Target, a DinB family protein from a Gemmatimonadaceae bacterium: MTATRTPPTVRIPQRQLHEQLITRARRSRERITALARPLDTGRLLQRPAPDSWSAGELLEHLCLSDEVYAEGRRSLVGRGRTDAGAPLREWRPTLLGALMAWSLESPRPLKAPKAFTPGPSPRNGVVEAYLAIDSAVTRQMDDAAALDWRALRMAPPSLPPVVRLNLGDVYRISVIHVERHAAQLERIIAKL

Starting minibinder, 63 residues: MITSEELHKFAWNQLLNDIEGLLKDAKENYPENYKELKKEVDEFADEYAKLDPEGAAFLKSLK

Backbone model:
Amino acid sequence: MTATRTPPTVRIPQRQLHEQLITRARRSRERITALARPLDTGRLLQRPAPDSWSAGELLEHLCLSDEVYAEGRRSLVGRGRTDAGAPLREWRPTLLGALMAWSLESPRPLKAPKAFTPGPSPRNGVVEAYLAIDSAVTRQMDDAAALDWRALRMAPPSLPPVVRLNLGDVYRISVIHVERHAAQLERIIAKL
Amino acid sequence: MITSEELHKFAWNQLLNDIEGLLKDAKENYPENYKELKKEVDEFADEYAKLDPEGAAFLKSLK
């Protein structure tokens, strides 16, 4: 079943992208909430295997990943001007955005660099911290609906400045990243 | 702690490997988009030739 996978070089009206991303984000939020909120502290911190993340560690990873991009997103939105035509215009990903979305939707496993693996224990209240971050991203997408997501561009934090992401790429990658980890969370809990 | 430069190199090498995979997938499954995607990859390679001439040549060789 691949009906929901987006082609790497998708071209759609910005409003359509926005609606798709909100729908997908809401679905992932509901899935993560249902899986994570019932966990007591012990199960939240329990790794199902020595080389696997606990549910808490996975949620902490989602929080940290968002924080890497949060200032950049905020800066793009702050520089944006209301453009009533933007929701109707064609959006498309940048090359980097297409590649990142494609990679995140790939079944191929990726191992995090060692610096991301030995991080600190999950923050206190990590479930609610994640849900607050998810709400903030969703709210920002709605507040940014009349900004030109294709025209607003930033350099990714870890690559040379000639490589660009647009605002739509950043939102799209965030949603796909959460979806990938929601599926992983489900597998972690099934093994507890 | 990994430095910003070390993370940059890791991400860059991952990017090169993934671009090949993306082009192969696009050629097979999204042929209507392939021409534009290949052009964007070639332009990207040209912009990065100074930083990684071998990587740029690799990208330009992809079909």

The binder lays two helices across a largely hydrophobic site: the target's helical L95, L99 and W102, its loop around P7–T9, and its loop around L159–V163. Target arginines, including R11 and R92, offer charged partners. All structures and binding effects here are computed, not observed. Each variant is compared with the baseline, the best design so far.

## L22Y

Does L22Y improve binding over the baseline?

Prediction: Yes, it improves. In the binder's first helix, L22 packs against target P8, L99 and W102. Tyrosine keeps all three and reaches A98, suggesting that a broad ring fills this hydrophobic patch better. L22Y joins the baseline.

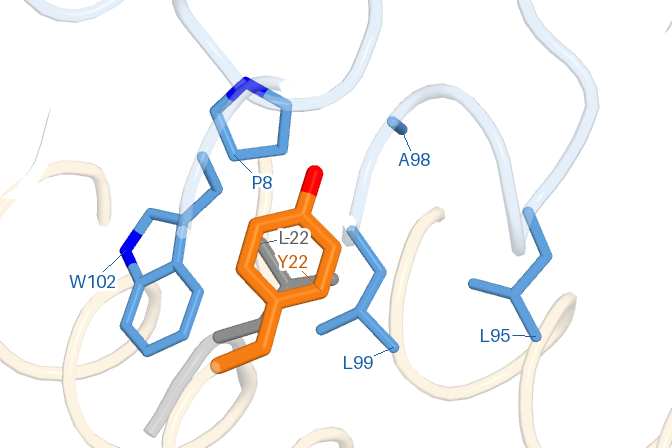
L22Y near target P8, A98, L99 and W102, with the old side chain gray, the new one orange and target residues blue. Each close-up shows one of several predicted models, with close polar atoms joined by dashes; the description keeps to bonds found in a majority of the models.

## D25N

Good or bad for binding: D25N?

Prediction: Bad. First-helix D25 forms a salt bridge with target R5 and a hydrogen bond to W102. Neutral asparagine still rests against W102 but loses both polar links, so the charge probably matters. D25 stays.

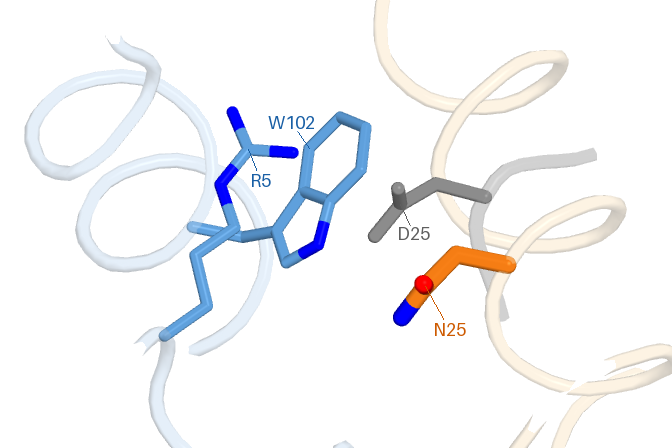
D25N beside target R5 and W102.

## D18E

Does D18E reduce binding?

Prediction: No, binding holds. Both acids touch target L99 from the first helix. The longer glutamate adds a hydrogen bond to S103 for no clear gain, perhaps because water competes for such bonds. D18 stays.

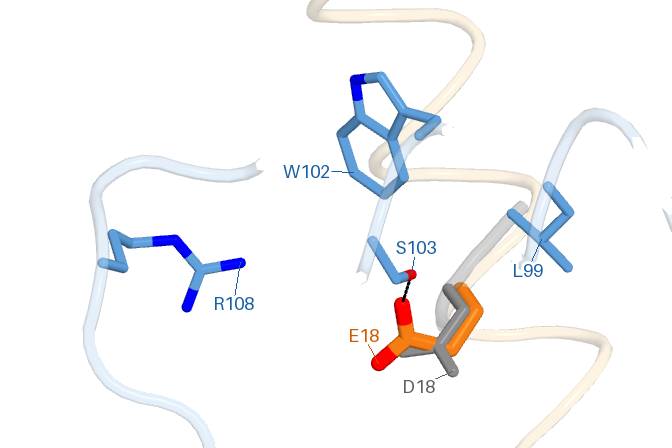
D18E near target L99, W102 and S103.

## D25L

After D25L, does binding go down?

Prediction: Yes, sharply, and no reliable bound structure emerges. New contacts cannot be read, but leucine has no way to reproduce aspartate's polar links to target R5 and W102. The baseline stands.

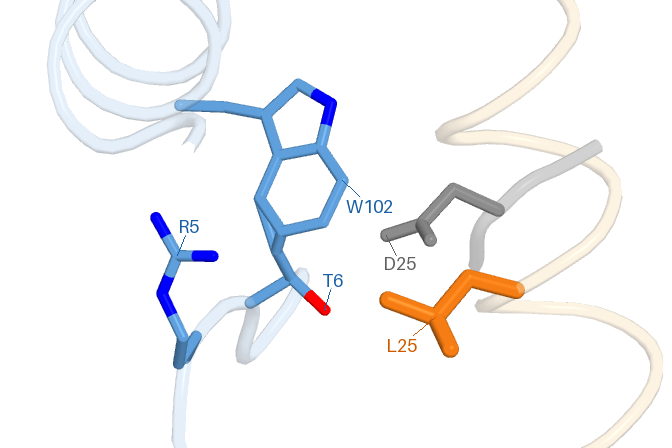
D25L with target R5, T6 and W102.

## Y22F

Does Y22F make the binder stick better?

Prediction: No, binding stays roughly where it is. Phenylalanine meets the same target P8, A98, L99 and W102, which suggests that the ring matters more than the hydroxyl. Y22 stays.

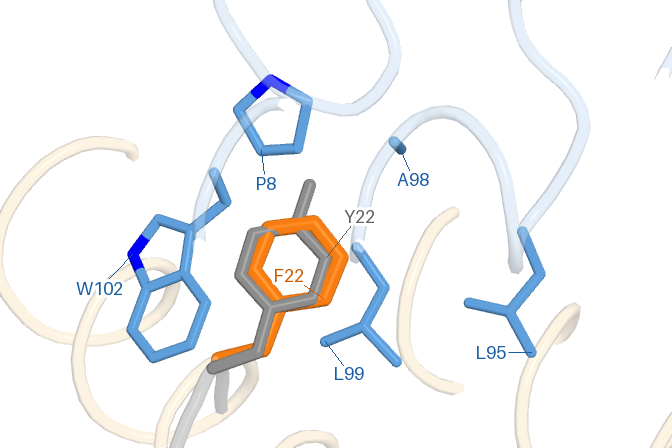
Y22F among target P8, A98, L99 and W102.

## Q14E

How does Q14E compare with the baseline in affinity?

Prediction: It matches closely. Neither side chain at this first-helix position makes lasting contact with the target, so the added charge has no evident partner. Q14 stays.

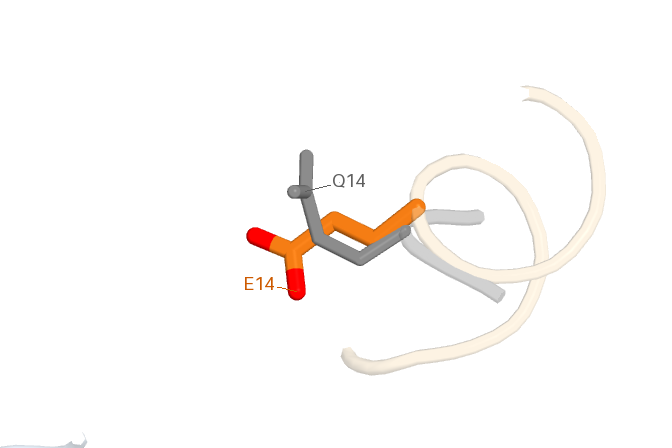
Q14E, with no target residue close enough to draw.

## L7Y, L15A and N33H

Do L7Y, L15A and N33H together improve binding?

Prediction: Yes, it improves. In the first helix, Y7 reaches target S158, where leucine has no steady contact, while A15, like L15, only grazes L96 and L99. In the second, H33 keeps asparagine's contact with target P8 and hydrogen bond to T9, and adds packing on P7 and T9.

Binder H8 also gains contact with target L159 and P160, and Y22 hydrogen-bonds to the P8 backbone, though F44 loses V163. Better coverage of both loops may explain the gain, but no single substitution can be credited. All three carry forward.

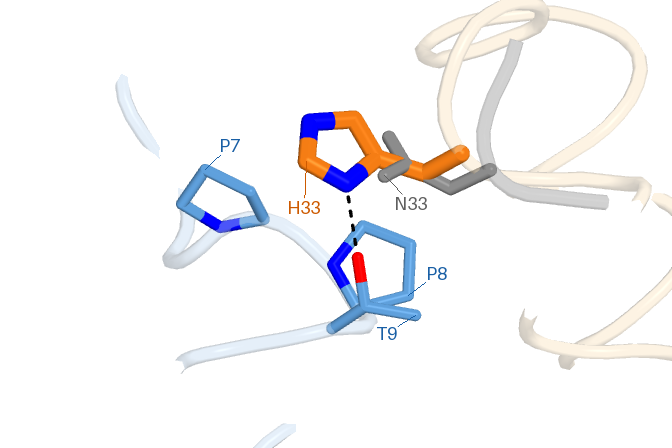
N33H beside target P7, P8 and T9.

## E36R, Y48E and L51Y

Good or bad for binding: E36R, Y48E and L51Y together?

Prediction: Very bad, and the binder docks differently. All three sit in the second helix. R36 loses glutamate's salt bridges to target R11 and R92, and may be repelled by them. E48 gives up tyrosine's hold on V162 and V163, meeting L95, R150 and R153 instead. Position 51 goes from brushing V162 to packing on R153. The blame cannot be divided, and none is kept.

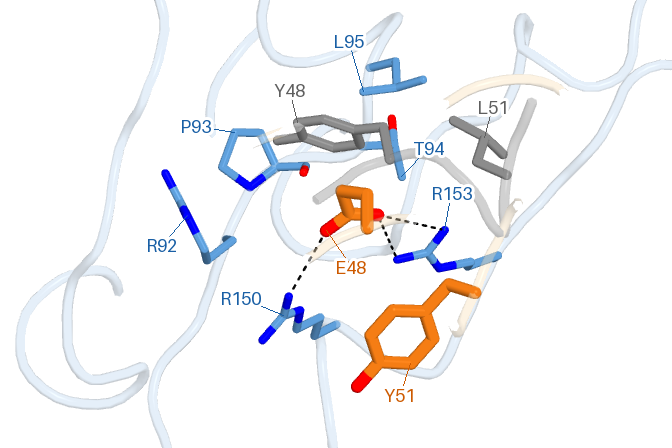
Y48E and L51Y near target L95, R150 and R153, with the old binder laid onto the new pose.

## F10K

Does F10K reduce binding?

Prediction: No, it increases it. Neither residue at this first-helix position steadily touches the target, so contacts do not explain the gain. Lysine may simply suit an exposed surface better. F10K joins the baseline.

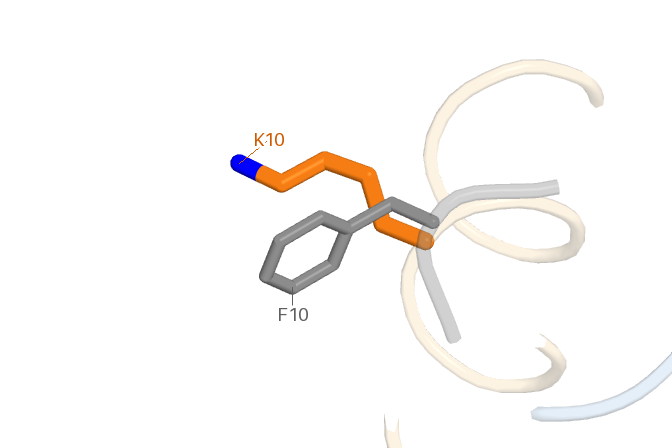
F10K, with no target residue close enough to draw.

## I2D

After I2D, does binding go down?

Prediction: No, it stays level. Position 2 lies in the binder's N-terminal loop, where neither residue engages the target consistently. I2 stays.

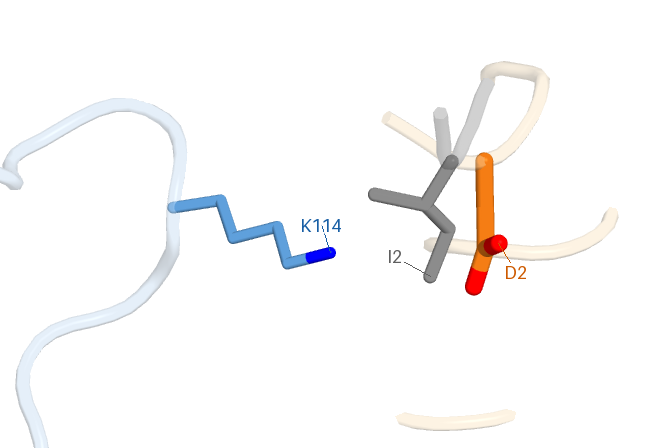
I2D with target K114.

## D25F

Does D25F make the binder stick better?

Prediction: No, it makes binding worse. Phenylalanine lies against target R5 and W102, and binder A26 gains contact with P8, but aspartate's salt bridge and hydrogen bond disappear. Extra packing apparently cannot replace them. D25 stays.

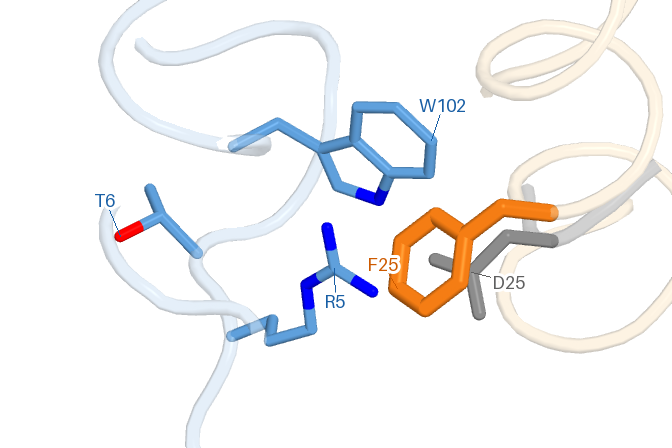
D25F beside target R5 and W102.

## Y7L, L37F and Y48F

How does the variant with Y7L, L37F and Y48F compare with the baseline in affinity?

Prediction: It falls far short, with no trustworthy binding arrangement. In the baseline, Y7 contacts target P113 and S158, second-helix L37 contacts P8, and Y48 contacts V162 and V163. A lost ring, added bulk or a missing hydroxyl could each contribute. None is kept.

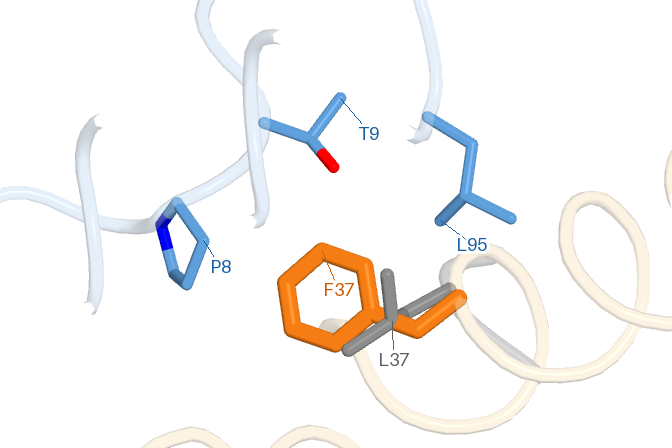
L37F with target P8, T9 and L95.

## A11M

Does A11M improve binding over the baseline?

Prediction: Yes, it improves. First-helix A11 hardly reaches target S158 and L159, whereas the longer, flexible methionine settles against S158, plausibly closing a gap. Binder Y48 also gains a hydrogen bond to the target's R164 backbone. A11M joins the baseline.

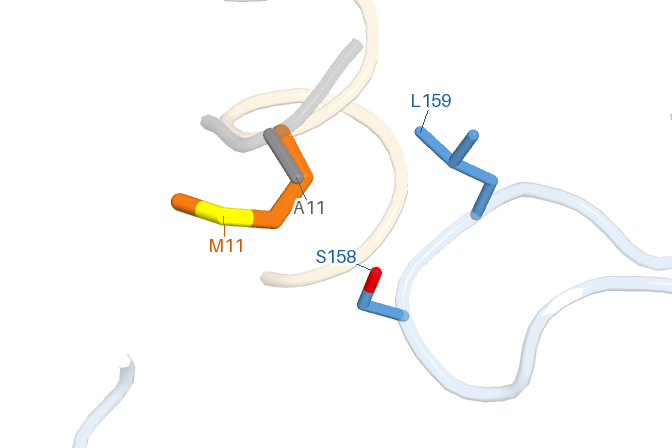
A11M beside target S158 and L159.

## Y22S

Good or bad for binding: Y22S?

Prediction: Very bad. Serine still touches target L99 and W102 but loses P8 and A98. Neighboring contacts rearrange, and binder D25 loses its hydrogen bond to W102. Together with the leucine and phenylalanine results, this points to a need for aromatic bulk. Y22 stays.

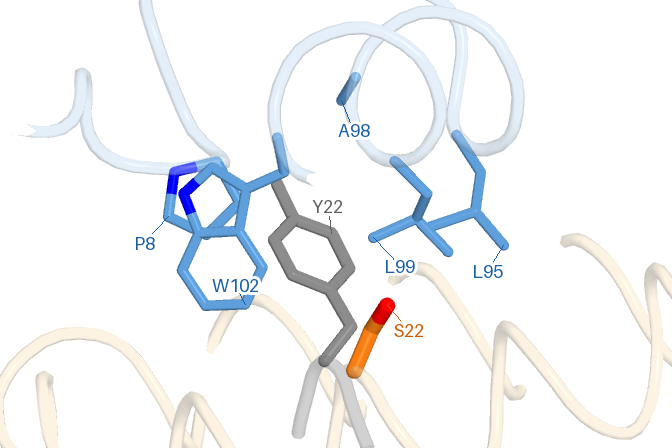
Y22S among target P8, A98, L99 and W102.

## M11I, D18T and D25E

Do M11I, D18T and D25E together reduce binding?

Prediction: Yes, greatly. Position 11 trades target S158 for L159, and T18 keeps contact with L99. E25 retains the W102 hydrogen bond and forms salt bridges with R5 and R108. Binder H8, however, loses its hydrogen bond to the target's P157 backbone and its packing on S158 and L159. That loss may outweigh the salt bridges, though the responsible substitution is unknown. None is kept.

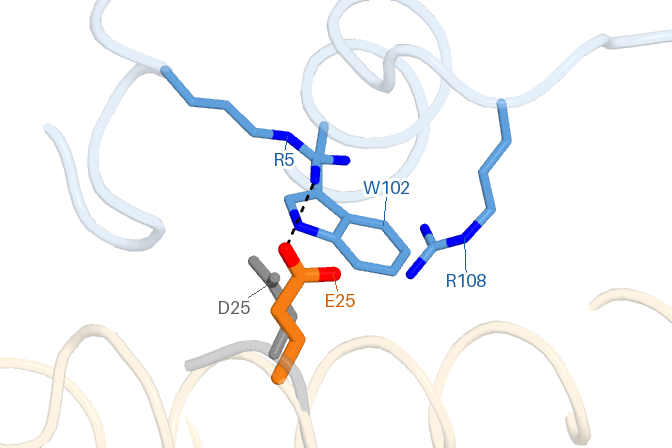
D25E near target R5, W102 and R108.

## H8Y

After H8Y, does binding go down?

Prediction: Yes, steeply. Tyrosine keeps this first-helix position against target S158, L159 and P160 but lacks histidine's hydrogen bond to the P157 backbone. Binder M11 also loses S158, and W12 loses P160 and V163, suggesting that the larger ring disturbs the fit along this loop. H8 stays.

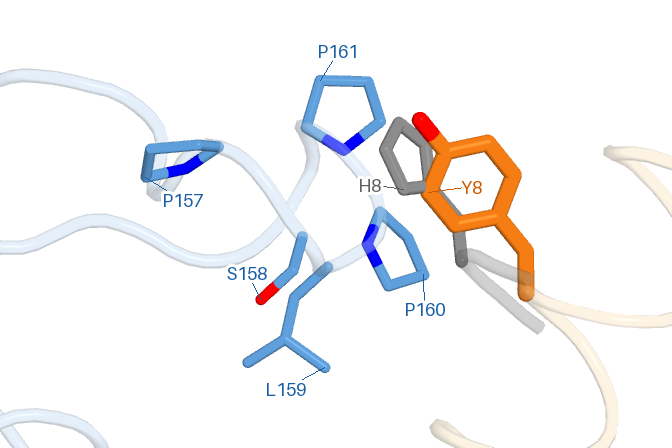
H8Y beside the target's P157–P161 loop.

## K27R

Does K27R make the binder stick better?

Prediction: No, binding is about the same. This first-helix substitution preserves the positive charge, and neither residue holds a contact with the target. K27 stays.

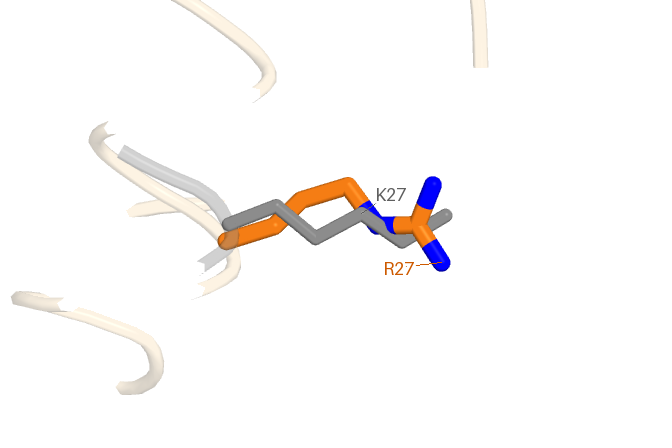
K27R, with no target residue close enough to draw.

## What the target wants

The best design carries L7Y, F10K, A11M, L15A, L22Y and N33H. It is predicted to bind far better than the start, with a confidently modelled interface.

Final sequence: MITSEEYHKKMWNQALNDIEGYLKDAKENYPEHYKELKKEVDEFADEYAKLDPEGAAFLKSLK

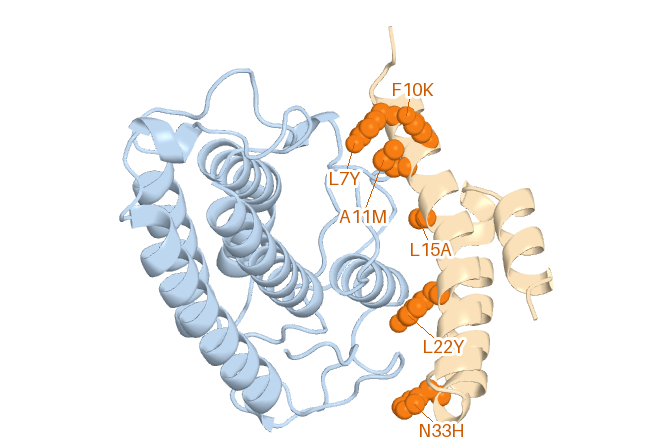
The final complex, with the target pale blue, the binder pale orange and side chains that differ from the start as orange spheres.

The predictions favor an aromatic ring at binder position 22, against target P8, A98, L99 and W102, and aspartate at 25, hydrogen-bonded to W102 and near R5. Along the target's P157–P160 loop, they favor histidine at 8 for its backbone hydrogen bond and methionine at 11 for its reach. Lysine is preferred to phenylalanine at 10, outside the interface, while the substitutions tried alone at 2, 14, 18 and 27 make little difference.

Other features are supported only in combination or by modelled contacts. Binder Y7 meets target S158 and H33 meets P7–T9. Hydrophobic V41 and F44 cover L95, while W12, Y48 and L51 cover the P160–V163 stretch. Acidic E36, E40 and E47 pair with target R11, R92 and R153, respectively.

The predictions argue against a small side chain at 22, an uncharged one at 25, tyrosine at 8, and combinations that disrupt the second helix's salt bridges and packing.